The starting design is a nanobody modelled against a mostly helical patch of a YARHG domain-containing protein from Acinetobacter. The structures and binding effects described here all come from prediction, with nothing measured.

Target: MVLKSIAISSLVLAGFGSAYAADAQCDKLQQQKALIHAAHGYCFKDEDAKKKYGNSDCHTKKPKFSGPEAKRLAQIEEKEKELNCPKKDL

Starting nanobody: QVQLQESGGGLVQAGGSLRLSCAASGTGLSIIKAGWYRQAPGKERELVASIIRGGRTDYADSVKGRFTISRDNAKNTVYLQMNSLKPEDTAVYYCAVVDLYSTNPESEFDYWGQGTQVTVSS

Backbone model:
């Protein structure tokens, strides 16, 4: 019969869980940003983005966004800063 | 609450056609991407077709030239036109959408329909 009594400090593990969740949120925010750009014929530079969202008939590096889209992009960028997301050019 | 309603499935003979519809409803929903997936018994769910707002489409190799995805932004509805159907197209077909405003990080697609059965007899 093994008796326990291990006081494990939970403060060590919380940091890893938080970083993992932020990575997934950062990926989702990047996906949404890329999709808004793809909807307007944006010419992606990033090779992964080209494979996922690119179009050989792309025609702009400076798309014009609707009011709601511009507001959403601003919200995305604000959240990316809050989460310290890696900077990734499209 | 977002809901996806699929329709248009059924039984059809090989060489026939079906048109699937996916009507999306919900407060604040802004579909930026939609897709159709299918799952046959004992097989993994696979992408059939997808469409990004602005017109880009992608197709599985097995359906290119036979299937066409489209959307009607005014009706918030996505379609899959399936022509020259084969017995190997028999599956449950699922509609899926990406909502511009979703915060769910766990999936490429935010909402999924219940599925509609397509059965192609020889």
């Amino acid at each position: 019969m093994v008796l326990k009594s291990i006081a494990i400090s939970s403060l060590v593990l919380a940091g890893f869980g938080s970083a993992y969740a932020a990575d997934a949120q950062c990926d989702k925010l990047q996906q949404q940003k890329a999709l808004i750009h793809a909807a307007h014929g944006y010419c992606f530079k990033d090779e992964d983005a080209k494979k996922k969202y690119g179009n050989s008939d792309c025609h702009t590096k400076k798309p014009k966004f609707s009011g709601p889209e511009a507001k959403r992009l601003a919200q995305i960028e604000e959240k990316e800063k809050e989460l310290n997301c890696p900077k990734k050019d499209l | 609450q977002v809901q996806l309603q699929e329709s248009g499935g059924g039984l059809v003979q090989a060489g026939g056609s079906l048109r699937l519809s996916c009507a999306a409803s919900g407060t604040g929903l802004s579909i930026i991407k939609a897709g159709w997936y299918r799952q046959a018994p004992g097989k993994e769910r696979e992408l059939v077709a997808s469409i990004i707002r602005g017109g880009r489409t992608d197709y599985a190799d097995s359906v290119k030239g036979r299937f066409t995805i489209s959307r009607d932004n005014a009706k918030n509805t996505v379609y899959l036109q399936m022509n020259s159907l084969k017995p190997e197209d028999t599956a449950v077909y699922y509609c899926a959408v990406v909502d511009l405003y979703s915060t769910n990080p766990e999936s490429e697609f935010d909402y999924w329909g219940q599925g509609t059965q397509v059965t192609v007899s020889s």

Numbering runs sequentially along each chain. In CDR1, Ile32 and Lys33 rest on target Leu35. In CDR2, Ile52, Arg53 and Arg56 cover target Leu35, Ala39, Tyr53 and Gly54. CDR3 hydrogen-bonds through backbone groups with target Lys28, Gln31, Gln32 and Arg72, and its Asp110 forms a salt bridge with Lys28.

## Trial 1: position 54

Mutating binder glycine 54 to isoleucine is computed to be unfavorable. The glycine only grazes target Ala39, and isoleucine finds no lasting contact. A branched side chain may strain this CDR2 turn while gaining nothing.

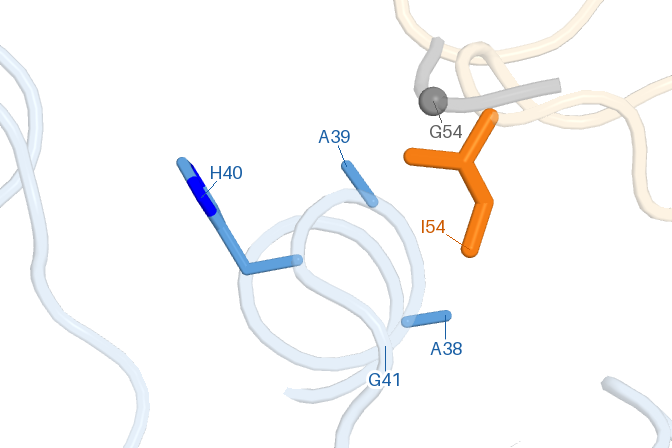
Glycine 54 to isoleucine near target Ala39 and His40, with the old residue gray, the new one orange and the target blue. Throughout, dashed lines are the polar contacts of just the one model drawn; only those that persist from model to model count as bonds in the text.

## Trial 2: positions 53 and 56

Arginine 53 to threonine with arginine 56 to phenylalanine comes out neutral in CDR2. Thr53 stays on target Ala39 but gives up a salt bridge to Glu69. Phe56 trades a hydrogen bond to the target Gly54 backbone for packing that extends to Asn55. The losses may be minor, or offset by that packing.

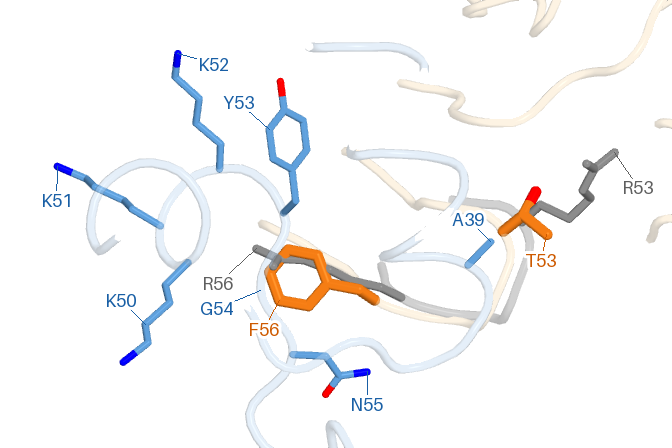
Arginine 53 to threonine and arginine 56 to phenylalanine, with target Ala39, Tyr53, Gly54 and Asn55.

## Trial 3: positions 102 and 105

Together, serine 102 to threonine and proline 105 to tyrosine are computed to be favorable, and this becomes the current lead. In CDR3, Pro105 touches target Ala24 and Gln25, whereas Tyr105 lies against Gln25, Lys28, Leu29 and Lys79 and hydrogen-bonds to Arg72. An aromatic ring with a polar tip suits those long side chains.

The backbone hydrogen bond at binder position 102 moves from target Gln32 to Arg72, and binder Asp99 gains one to Gln32. The tyrosine is a tempting explanation, but neither mutation is tested alone.

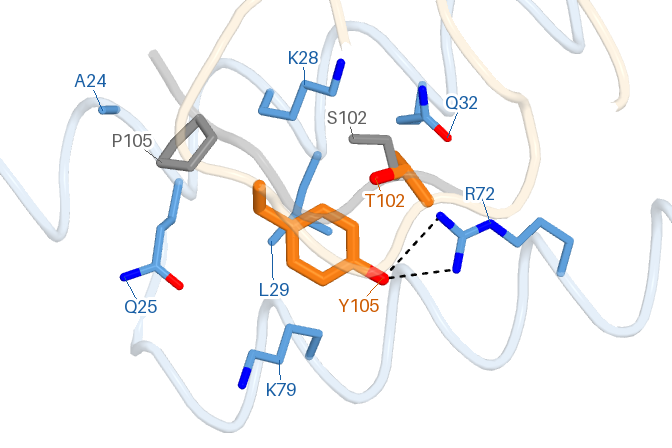
Serine 102 to threonine and proline 105 to tyrosine, with target Gln25, Lys28, Leu29, Gln32, Arg72 and Lys79.

## Trial 4: position 56

Arginine 56 to serine makes no appreciable predicted difference. In the current lead, the arginine packs against target Tyr53 and Gly54 and bonds to the Tyr53 backbone. Serine just bonds to the Gly54 backbone, suggesting that the packing adds little.

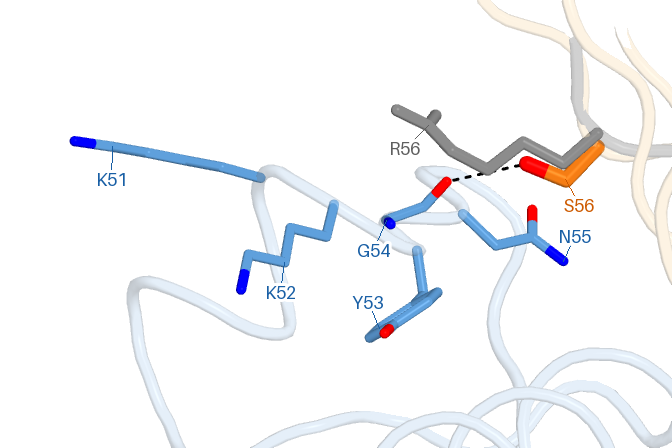
Arginine 56 to serine beside target Tyr53 and Gly54.

## Trial 5: positions 105 and 108

Tyrosine 105 to glutamate plus glutamate 108 to glutamine is computed to be strongly unfavorable. Glu105 merely brushes target Ala24 and Gln25, and the backbone bond at binder position 108 shifts from target Lys28 to Gln31. Losing the ring's broad packing is a plausible cause, though removing the charge at 108 may contribute.

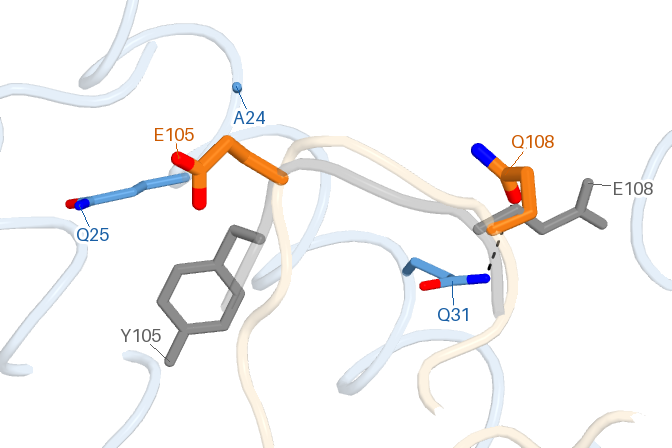
Tyrosine 105 to glutamate and glutamate 108 to glutamine near target Ala24, Gln25 and Gln31, with the old binder laid onto the new pose.

## Trial 6: position 52

For isoleucine 52 to phenylalanine, the computed effect is very unfavorable. This CDR2 residue keeps its contact with target Leu35 and adds Tyr53, so the contacts don't explain the drop. The ring may simply fit the space poorly.

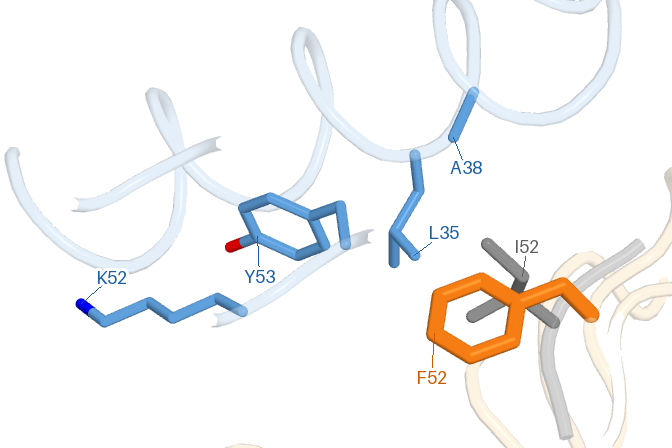
Isoleucine 52 to phenylalanine with target Leu35, Ala38 and Tyr53.

## Trial 7: position 101

Tyrosine 101 to glutamate is also computed to be strongly unfavorable. The CDR3 tyrosine leans on target Arg72, while glutamate only skims Pro68 and forms no salt bridge. Binder Asp99 loses its bond to target Gln32, although Arg53 regains target Glu69. Arg72 appears to prefer a ring here to an opposite charge.

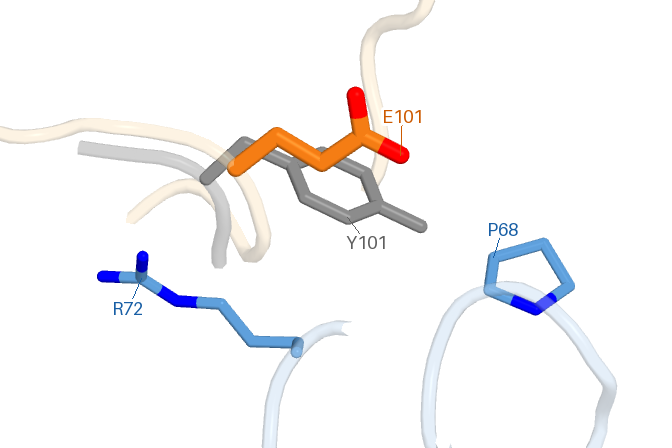
Tyrosine 101 to glutamate near target Pro68 and Arg72.

## Trial 8: positions 33 and 108

Combining lysine 33 to methionine with glutamate 108 to aspartate is computed to be neutral. Methionine rests on target Leu35 as lysine does, suggesting that the aliphatic stem provides this contact. Asp108 keeps the backbone bond to target Lys28 and adds Gln31. Opposing effects could be cancelling.

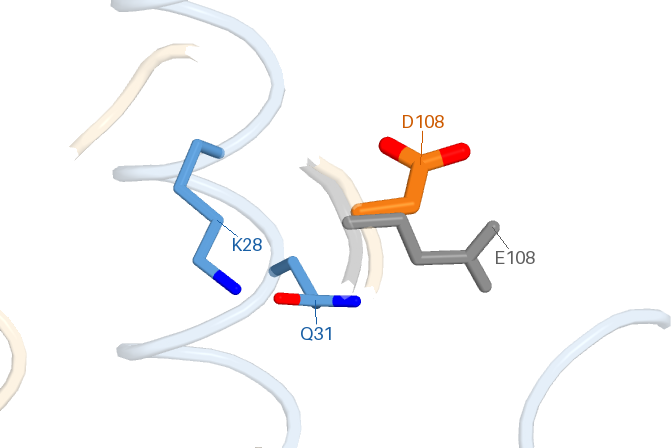
Glutamate 108 to aspartate with target Lys28 and Gln31.

## Trial 9: positions 109 and 110

A large unfavorable effect is computed for phenylalanine 109 to tyrosine with aspartate 110 to asparagine. Phe109 hardly reaches target Lys28, but Asp110 forms a salt bridge with it, and neither replacement holds a contact. Elsewhere in CDR3, Asp99, Tyr101 and Ser107 lose contacts too. The missing charge could loosen the loop, though the new hydroxyl might also disturb it.

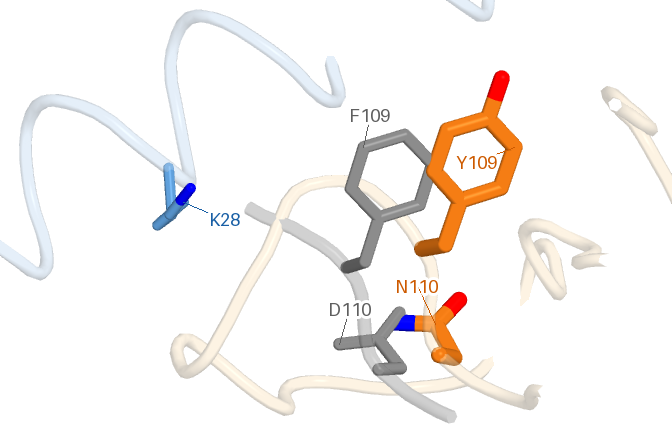
Phenylalanine 109 to tyrosine and aspartate 110 to asparagine near target Lys28.

## Trial 10: positions 32 and 108

Isoleucine 32 to tryptophan with glutamate 108 to glutamine is computed to be highly unfavorable. The original residues contact target Leu35 and Lys28, respectively, but the variant cannot be placed reliably, so its contacts are unknown. Tryptophan may crowd the helix, though Gln108 also appears in the unfavorable pair of trial 5.

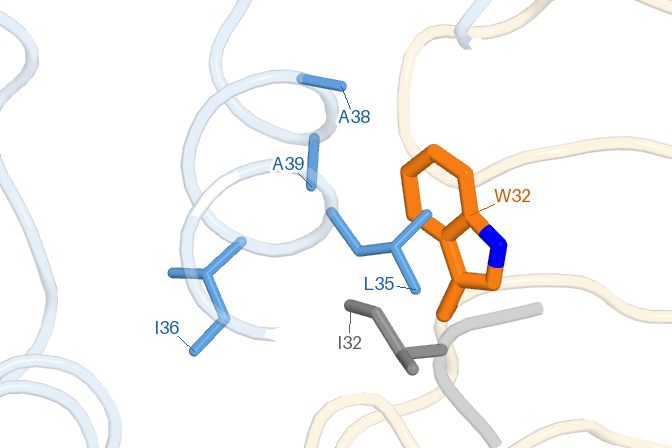
Isoleucine 32 to tryptophan with target Leu35, Ile36, Ala38 and Ala39.

## Trial 11: position 99

Lengthening aspartate 99 to glutamate is unfavorable in the prediction. Both make a backbone hydrogen bond with target Gln32, leaving the loss unexplained by contacts. The shorter side chain may support the shape of CDR3 better.

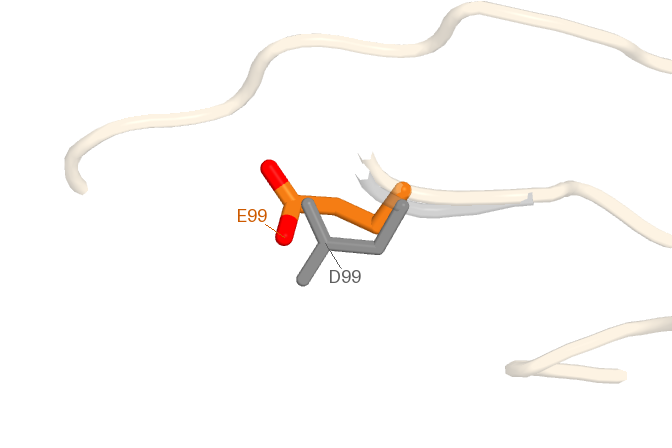
Aspartate 99 to glutamate, with no target residue close enough to draw.

## Trial 12: position 56

The computed effect of arginine 56 to methionine is negligible. Methionine keeps the packing on target Tyr53 and Gly54 without the backbone hydrogen bond. Together with the serine result, this suggests a tolerant position.

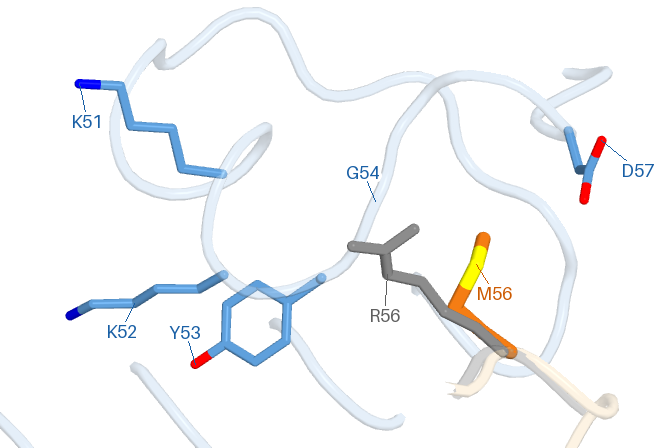
Arginine 56 to methionine beside target Lys52, Tyr53 and Gly54.

## Trial 13: position 104

Asparagine 104 to isoleucine is computed to be favorable and joins Thr102 and Tyr105 in the current lead. The asparagine scarcely meets target Lys28, while Ile104 makes a backbone hydrogen bond with it. Binder Leu100 gains a backbone bond to target Gln32 but stops packing on Arg72, and binder Arg56 gains bonds to the target backbone at Lys50 and Gly54. Since the isoleucine side chain shows no packing on the target, it probably helps by shaping the loop.

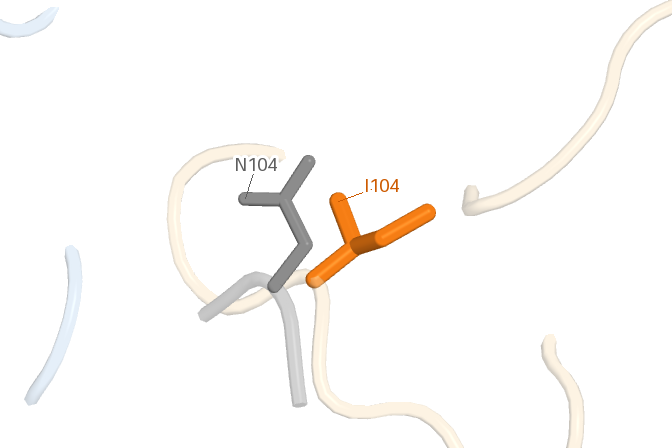
Asparagine 104 to isoleucine, with no target residue near enough to show.

## Trial 14: position 108

On its own, glutamate 108 to aspartate is computed to be strongly unfavorable. Backbone bonds to target Lys28 and Gln31 fade to glancing contact, and binder Leu100 and Arg56 lose hydrogen bonds as well. The same mutation is part of the neutral pair in trial 8, so either Met33 compensates there or the loop with Ile104 is less accommodating.

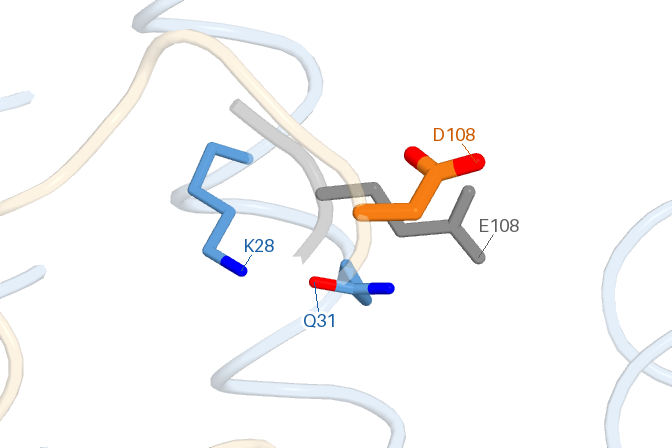
Glutamate 108 to aspartate next to target Lys28 and Gln31.

## Trial 15: positions 33 and 52

Pairing lysine 33 to leucine with isoleucine 52 to arginine gives a strongly unfavorable computed result. Both original residues sit on target Leu35, with Ile52 also on Tyr53, and the variant has no dependable binding geometry. A charge against this hydrophobic patch could be costly, but the leucine's share is unknown.

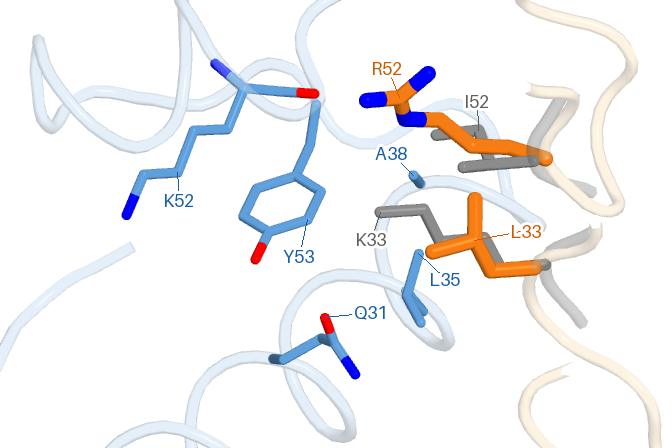
Lysine 33 to leucine and isoleucine 52 to arginine near target Leu35 and Tyr53, with the variant laid onto the earlier pose.

## Trial 16: positions 55 and 107

Glycine 55 to lysine with serine 107 to alanine is computed to be very unfavorable. Binder position 55 makes no stable contact either way, while position 107 loses its backbone bond to target Lys28. The nanobody shifts, and its Arg56 and Asp99 lose hydrogen bonds. Either the CDR2 glycine or the CDR3 hydroxyl could be maintaining loop shape.

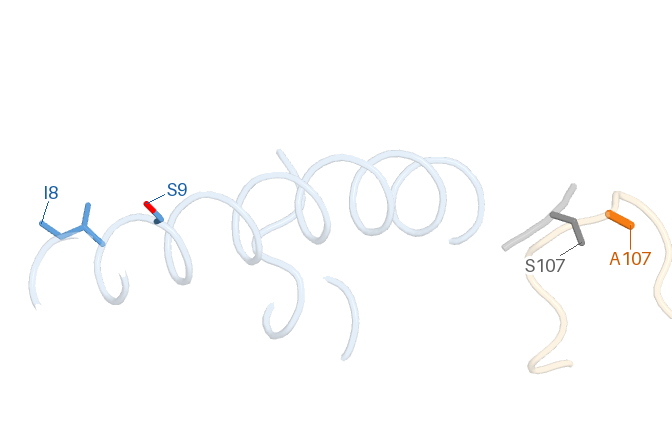
Serine 107 to alanine, with target Ile8 and Ser9.

## What this target wants

The best design carries serine 102 to threonine, asparagine 104 to isoleucine and proline 105 to tyrosine. It is computed to be much more favorable than the start, with a confidently modelled interface.

Final nanobody: QVQLQESGGGLVQAGGSLRLSCAASGTGLSIIKAGWYRQAPGKERELVASIIRGGRTDYADSVKGRFTISRDNAKNTVYLQMNSLKPEDTAVYYCAVVDLYTTIYESEFDYWGQGTQVTVSS

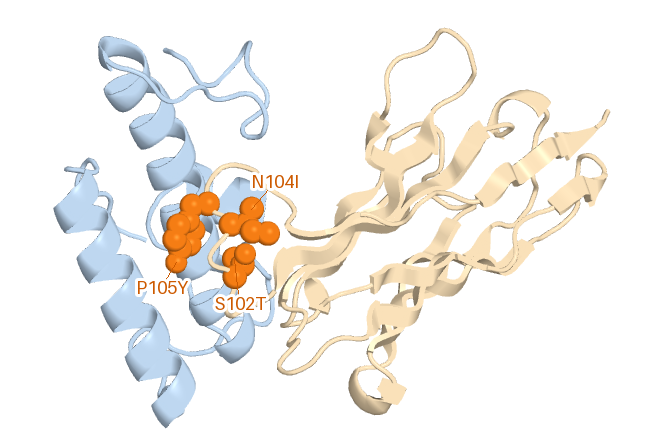
The final complex, with the target pale blue, the binder pale orange and the mutated side chains as orange spheres.

The predictions favor a CDR3 that fits closely around target Lys28, Gln32 and Arg72. That means tyrosines at binder positions 101 and 105 for packing, and an acid at 110 facing Lys28. They also favor keeping Asp99, Leu100, Thr102, Ile104, Ser107 and Glu108, which take part in backbone hydrogen bonds. Some of these preferences rest only on paired mutations.

Over target Leu35, the predictions favor moderately sized aliphatic groups: binder Ile32, Ile52 and the stem of Lys33. Binder position 56 has the most freedom, at least before Ile104 arrives. They argue against extra bulk or charge at 52, replacing the CDR2 glycines, and swapping the CDR3 tyrosines for acids, even beside basic target residues.